Biochemist: A leucine juts from a histidine-rich loop of our target, 6-carboxy-5,6,7,8-tetrahydropterin synthase from Escherichia coli O157:H7. How does our 75-residue minibinder meet it?

The target sequence is: MMSTTLFKDFTFEAAHRLPHVPEGHKCGRLHGHSFMVRLEITGEVDPHTGWIIDFAELKAAFKPTYERLDHHYLNDIPGLENPTSEVLAKWIWDQVKPVVPLLSAVMVKETCTAGCIYRGE

The starting binder is: GVHVSPPGTSVVIPVNDATLAEVKRLRRRYRREVREGKDSDEEIRRKKRLIRILRTLIKVLKQLIKKEKAKLANQ

Backbone model:
């Protein structure tokens, strides 16, 4: 088995709040930051082309989801009313997996030191 | 007040007209500083990231303030 994982990173800016955190927590207030999303694709390398998927094709498949997130208030998006990193990662998976069947992970980072990886369970 | 998280990756703010004005002033300041070109490459990247975050917050604050005013008008 020649299974290889490749990845593509995307950055967007959005605003959100976490409505269910403990009273007084700063994340319960509106805040904005840059998010990093990594899409991981795992599959066999095609012996003819030498790739798993064209990165341009991956970018195009993610574009509708990216445009819903970038420059928006996440809490107004159906399914993201409580937009933690964990909820966001699963939500992105649910949007992308049907059009990218080899998707194997979605990582969301809100800060440089912390993030969430969702693997489709 | 406007709170900028280190290293400038998030901004925490109250939702009101005074905060909107403050965010707009802050974005204008960072845009001016980047144009002046006196910062290190790392500082310019940080300020450009903050400018993008502030642009998004301006859009979202306008939307949320408008929603709040519409709710009060419908009481």
């Amino acid at each position: 088995m020649m299974s290889t994982t490749l990845f593509k990173d995307f950055t967007f800016e959005a605003a959100h709040r976490l409505p269910h955190v403990p009273e007084g927590h700063k994340c319960g207030r509106l805040h904005g930051h840059s998010f990093m999303v990594r899409l991981e694709i795992t599959g066999e390398v095609d012996p003819h082309t030498g790739w798993i998927i064209d990165f341009a094709e991956l970018k195009a498949a993610f574009k509708p989801t990216y445009e819903r997130l970038d420059h928006h208030y996440l809490n107004d998006i159906p399914g993201l009313e409580n937009p933690t990193s964990e909820v966001l990662a699963k939500w992105i998976w649910d949007q992308v997996k049907p059009v990218v069947p080899l998707l194997s992970a979605v990582m969301v980072k809100e800060t440089c030191t912390a993030g969430c990886i969702y693997r489709g369970e | 007040g406007v709170h900028v998280s280190p290293p400038g990756t998030s901004v925490v703010i109250p939702v009101n007209d005074a905060t909107l004005a403050e965010v707009k002033r802050l974005r204008r300041r960072y845009r001016r500083e980047v144009r002046e070109g006196k910062d290190s490459d790392e500082e310019i990247r940080r300020k450009k990231r903050l400018i993008r975050i502030l642009r998004t917050l301006i859009k979202v604050l306008k939307q949320l303030i408008k929603k709040e005013k519409a709710k009060l008008a419908n009481q």

Structural biologist: The structures and binding changes here are all computed predictions, not measurements. That leucine, target L30, is surrounded by binder I13, V15, L57, L61 and L64. The binder's second strand and the loop after it make backbone hydrogen bonds to target G32 and L30, while its second helix runs past target E13, H71 and Y73. This design is the reference until a variant beats it.

Biochemist: Binder R55, in the second helix, rests against target H71. Can you tell me whether R55N improves predicted affinity?

Structural biologist: No, predicted affinity drops, so R55 stays. Asparagine only grazes H71, and the lost reach may matter in this particular pose.

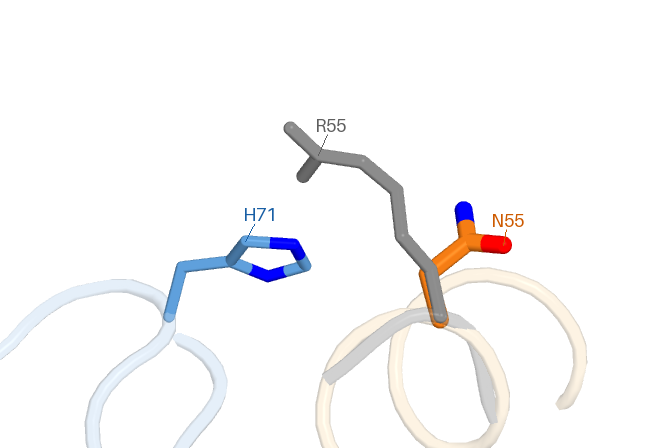
Close-up of R55N beside target H71, with the old side chain gray, the new one orange and target residues blue. Each close-up shows one of several predicted models, with close polar atoms joined by dashes; the description keeps to bonds found in a majority of the models.

Biochemist: Binder S10, in the second strand, touches target H33. Would S10Q count as affinity-maturing in the predictions?

Structural biologist: No, modelled affinity stays flat, and the reference stands. Glutamine lies against target H31 and hydrogen-bonds to it, apparently an even trade of one histidine for another.

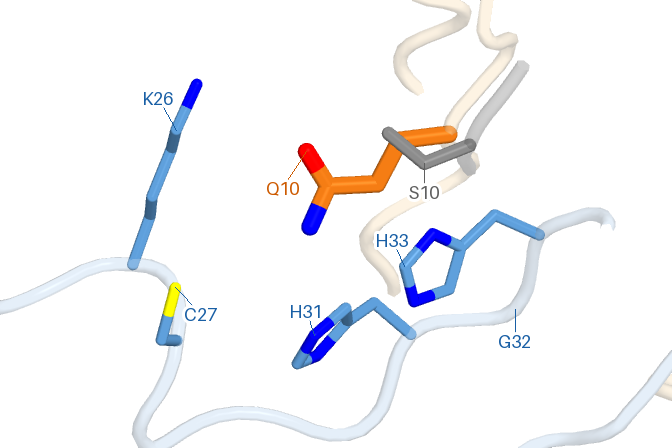
Close-up of S10Q with target K26, C27, H31, G32 and H33.

Biochemist: L61, in the binder's second helix, touches target L30. Is the L61F variant expected to bind more tightly than the reference?

Structural biologist: No, it is expected to bind less tightly, so leucine stays. Phenylalanine still meets L30, but the binder's strand rearranges and V11 loses its backbone bond to target G32. The larger ring may crowd the cluster around L30.

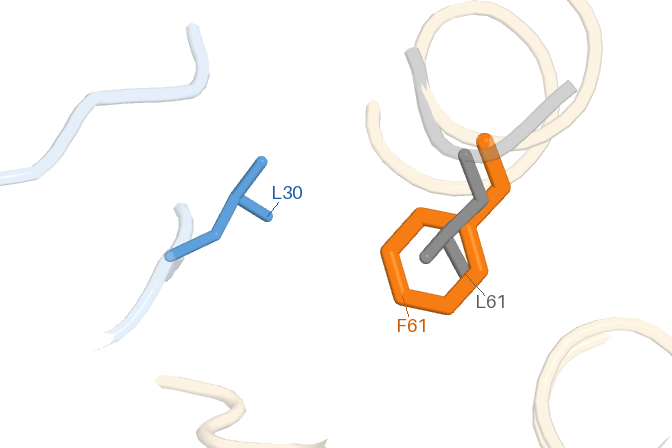
Close-up of L61F with target L30.

Biochemist: Back to binder R55, against target H71. What's the verdict on R55Y?

Structural biologist: Neutral. Predicted binding is unchanged, and so is the reference. Tyrosine keeps the H71 contact, as a ring plausibly can. The backbone bond to target G32 passes from binder V11 to G8, suggesting that this stretch can align in different ways.

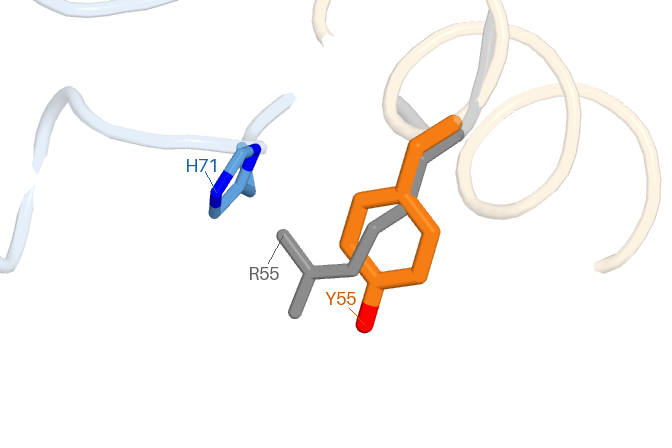
Close-up of R55Y with target H71.

Biochemist: Binder I13, in a loop, touches target L30 and bonds to its backbone, while R55 meets target H71. How does I13G/R55D affect the computed favourability of binding?

Structural biologist: It is predicted to be unaffected, and neither mutation is kept. Glycine just brushes target R29, and aspartate has no lasting partner. However, binder H3 reaches target T111 and C112, and binder P7 reaches target K26, which may offset the losses.

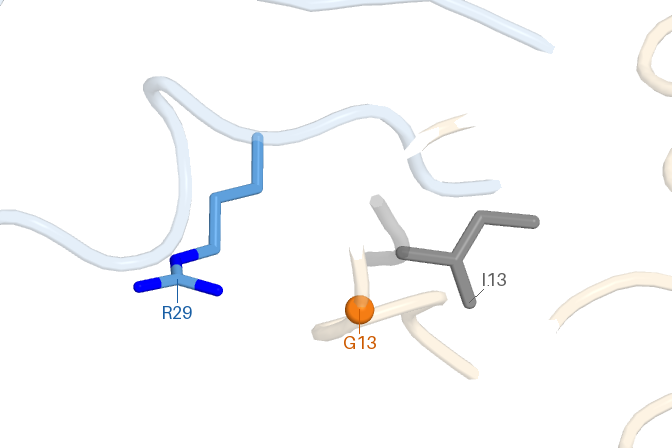
Close-up of I13G with target R29, the old binder laid onto the new pose.

Biochemist: Binder S5, in the first strand, has no stable target contact, whereas I13 holds target L30. Hypothetically, would S5E/I13G make binding worse or better?

Structural biologist: Better, by prediction, and this variant becomes the reference. Neither new residue steadily touches the target, but the pose shifts. Binder H3 hydrogen-bonds to target E110, binder L57 meets target H31, and binder V11 loses its bond to target G32. Glycine's flexibility might let the strands resettle, but I can't credit either mutation alone.

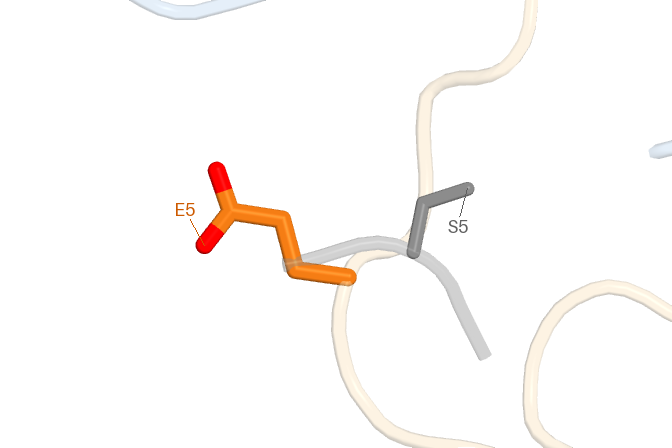
Close-up of S5E, with no target residue near enough to be drawn.

Biochemist: Binder R55 now hydrogen-bonds to target H71 as well as touching it. Can you tell me whether R55N improves predicted affinity in this setting?

Structural biologist: No, predicted affinity is steady, and R55 remains. Asparagine loses hold of H71, while the backbone of binder H3 bonds to target H33 and E110. The same mutation hurts the starting design, so its cost seems to depend on the surrounding interface.

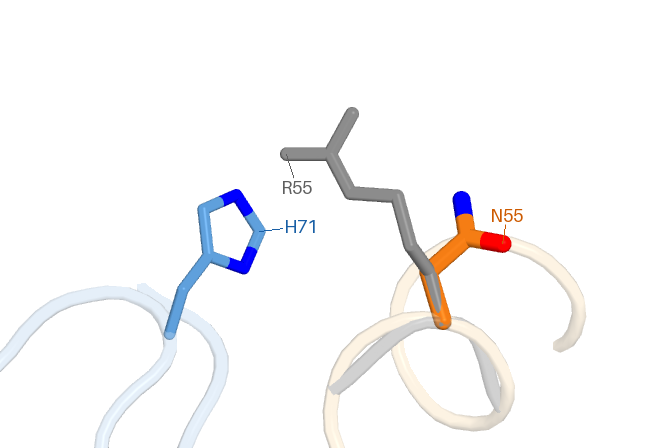
Close-up of R55N with target H71.

Biochemist: H3, in the binder's first strand, touches target H33 and hydrogen-bonds to target E110. Would H3E be considered affinity-maturing in the predictions?

Structural biologist: No, computed affinity stays flat, so it isn't carried forward. Glutamate lies against target T111 and A114, and binder V2 and V4 find new contacts. This end of the binder appears to have several comparable resting places.

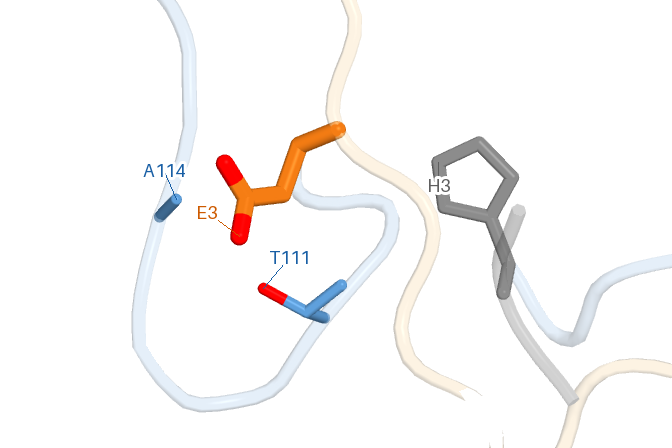
Close-up of H3E with target T111 and A114, the old binder laid onto the new pose.

Biochemist: Binder R52, in the second helix, forms a salt bridge with target E13. Is R52S predicted to bind more tightly than the reference?

Structural biologist: No, less tightly in the prediction, so R52 stays. Serine still hydrogen-bonds to E13, but the pose moves and binder R49 leaves target S34. A short, neutral side chain probably can't replace arginine's charge pairing with that glutamate.

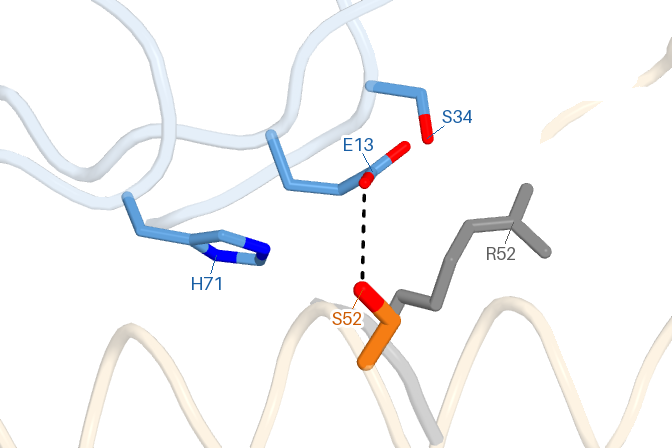
Close-up of R52S with target E13, S34 and H71.

Biochemist: P7, in the loop between the binder's strands, has no consistent target partner. What's the verdict on P7N?

Structural biologist: Favourable: predicted binding improves, and P7N joins the reference. Asparagine touches target T111 and hydrogen-bonds to the backbone of target E110, which binder H3 releases. Its own backbone bonds to target H33. Unlike proline, asparagine can donate hydrogen bonds and leaves the turn flexible, which may explain the gain.

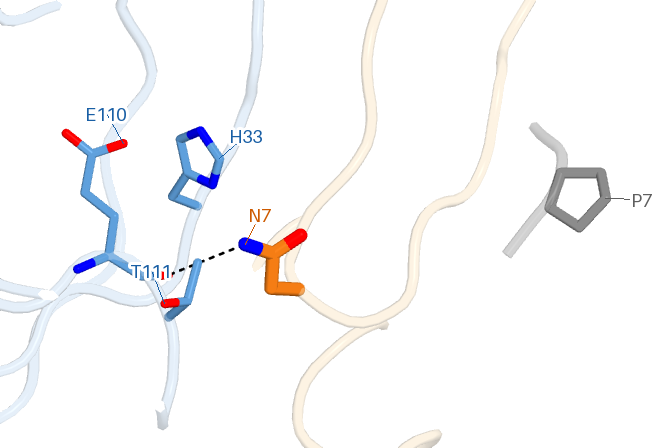
Close-up of P7N with target H33, E110 and T111, the old binder laid onto the new pose.

Biochemist: Binder R55 still leans on target H71 and hydrogen-bonds to it. How does R55H affect the modelled favourability of binding?

Structural biologist: It is unaffected in the prediction, and the reference holds. Histidine hardly reaches H71, and binder K59 loses its bond to that residue's backbone, while binder V60 picks up target H72. Those hydrogen bonds look dispensable here.

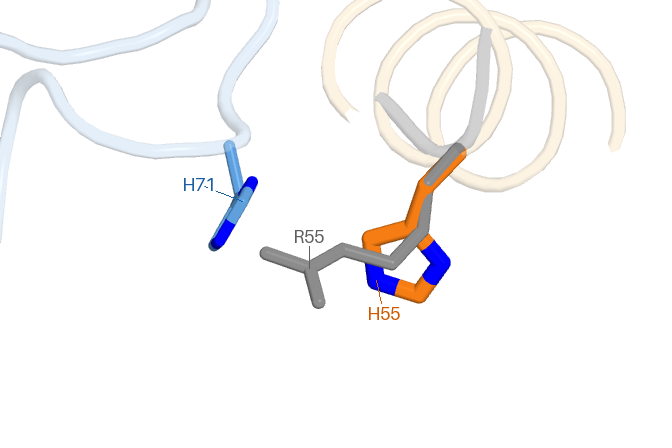
Close-up of R55H with target H71.

Biochemist: Binder T9, in the second strand, now pairs its backbone with target G32. Binder T56, in the second helix, touches target E13 and A14 and hydrogen-bonds to H71. Hypothetically, would T9V/T56V make binding worse or better?

Structural biologist: Neither, as modelled, so both threonines stay. V9 keeps the backbone bond, and V56 keeps its neighbours without the hydrogen bond, though binder L61 and L64 slip off target L30. Valine resembles threonine in shape, which may matter more here than the hydroxyl.

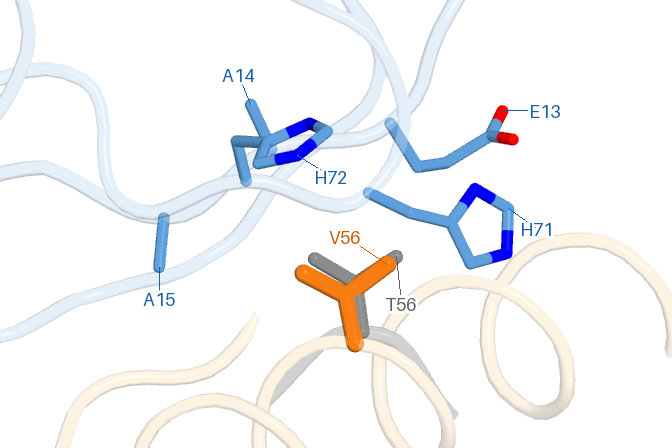
Close-up of T56V with target E13, A14, A15, H71 and H72.

Biochemist: Binder L57, in the same helix, nestles against target L30 and H31. Is L57Q expected to bind more tightly than the reference?

Structural biologist: No, the prediction is looser binding, and L57 is retained. Glutamine touches target G32 instead, and binder K67 loses its salt bridge to target D76. A polar amide is probably a poor partner for the greasy side chain of L30.

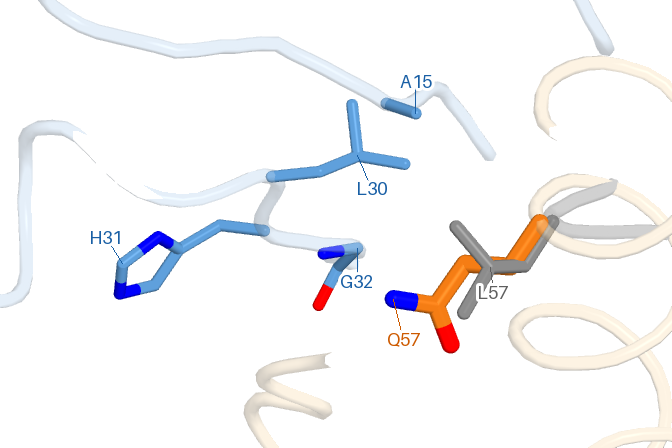
Close-up of L57Q with target A15, L30, H31 and G32.

Biochemist: In the current reference, binder S10 lies against target H31. What's the verdict on S10I?

Structural biologist: Favourable, with stronger predicted binding, so S10I enters the reference. Position 10 now makes the backbone bond to target G32. Isoleucine's branched side chain favours an extended strand, so it may help by steadying that pairing.

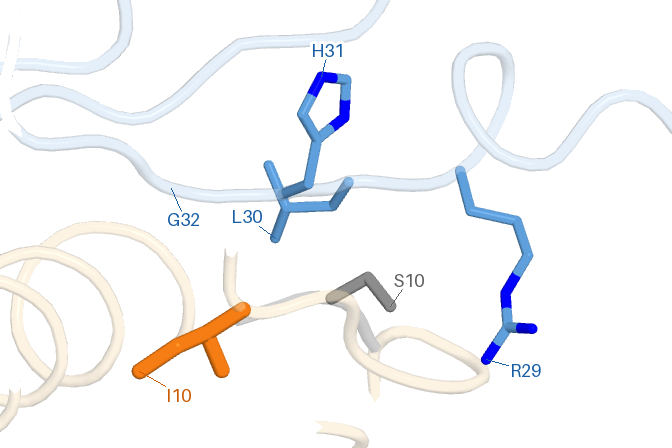
Close-up of S10I with target R29, L30, H31 and G32.

Biochemist: Binder I10 pairs with target G32, and K59, in the binder's second helix, bonds to the backbone of target H71. How does I10N/K59Y affect the computed favourability of binding?

Structural biologist: It is predicted to go down, and neither mutation is kept. Asparagine hydrogen-bonds to target R29 and the backbone of K26, and the G32 pairing slips back to binder T9. Tyrosine touches H71 without lysine's hydrogen bond. The strand's slippage could be responsible, but the mutations' effects can't be separated.

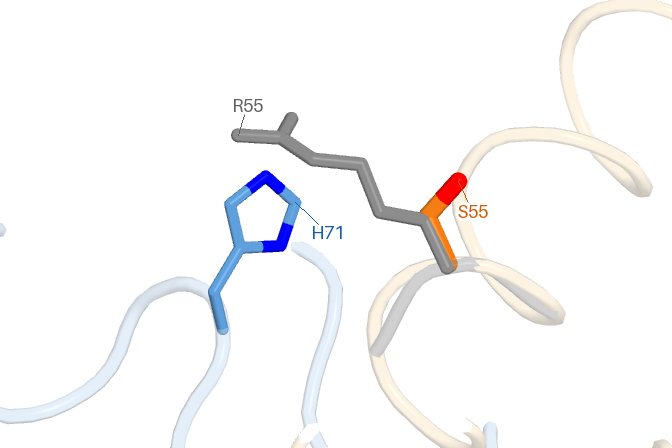
Close-up of R55S with target H71.

Biochemist: Before going on, consider that variant alongside R55S, which precedes it and starts from the same reference, with binder R55 hydrogen-bonded to target H71. Hypothetically, would R55S make binding worse or better?

Structural biologist: Neither better nor worse, by prediction, so the reference is unchanged. Serine makes no lasting target contact, and binder I53 gains target S34. Losing the R55 contact again seems tolerable, whereas I10N/K59Y, which follows it, realigns the strand and weakens predicted binding.

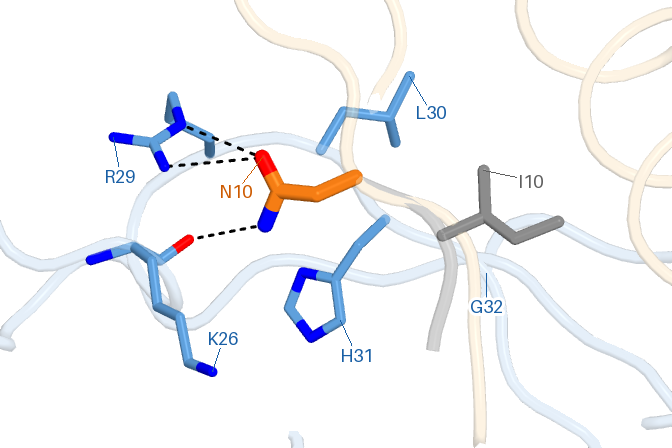
Close-up of I10N with target K26, R29, L30, H31 and G32.

Biochemist: Binder K38 sits in a loop with no regular target contact. Can you tell me whether K38R improves predicted affinity?

Structural biologist: No, predicted affinity is steady, and K38 stays. Arginine doesn't engage the target either, although binder V11 gains target K26. Keeping the same charge outside the interface presumably changes little.

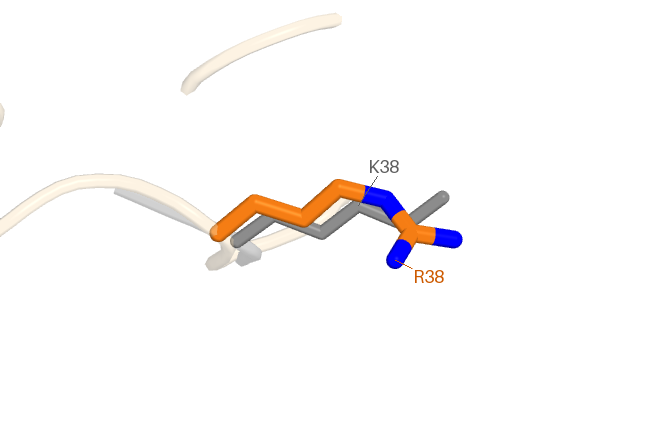
Close-up of K38R, with no target residue near enough to be drawn.

Biochemist: Binder V12, in the second strand, now touches target L30 and pairs with its backbone. Would V12M count as affinity-maturing in the predictions?

Structural biologist: No, modelled affinity stays flat, so V12 remains. Methionine preserves both interactions, while binder L57 loses touch with L30. The backbone bond needs no particular side chain, and the extra length seems to add nothing.

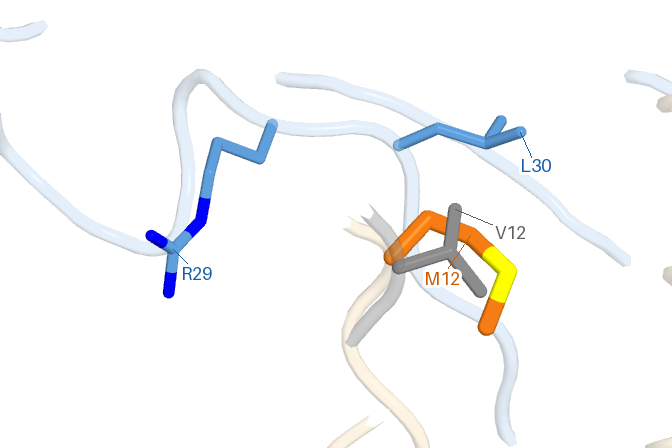
Close-up of V12M with target R29 and L30.

Biochemist: Which design comes out best overall?

Structural biologist: The S5E/P7N/S10I/I13G variant, predicted to bind far better than the start, with a confidently modelled interface. In it, binder E5 forms a salt bridge with target K26, and binder N7 rests on target T111.

Its sequence is: GVHVEPNGTIVVGPVNDATLAEVKRLRRRYRREVREGKDSDEEIRRKKRLIRILRTLIKVLKQLIKKEKAKLANQ

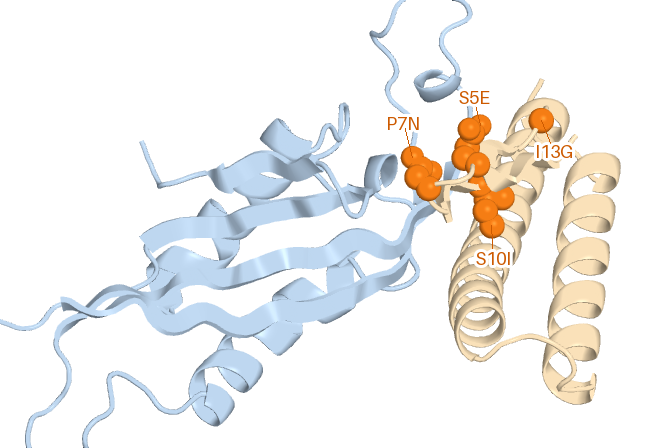
The whole final complex, with the target pale blue, the binder pale orange and side chains that differ from the start as orange spheres.

Biochemist: So what does this target want from a binder?

Structural biologist: The predictions favour a strand that pairs with the backbone of target G32 and L30, here through binder I10 and V12. They favour a strand-forming side chain at binder position 10, asparagine over proline at 7, and E5 together with G13. On the helix, the best design covers target L30 and Y73 with a hydrophobic patch of L57, V60, L61 and L64, and pairs a positive R52 with target E13.

Binder positions 3 and 38 tolerate the mutations tried, as does 55 in most settings. The predictions argue against losing the charge at 52, placing a polar amide at 57, putting a bulky ring at 61, or combining asparagine at 10 with tyrosine at 59.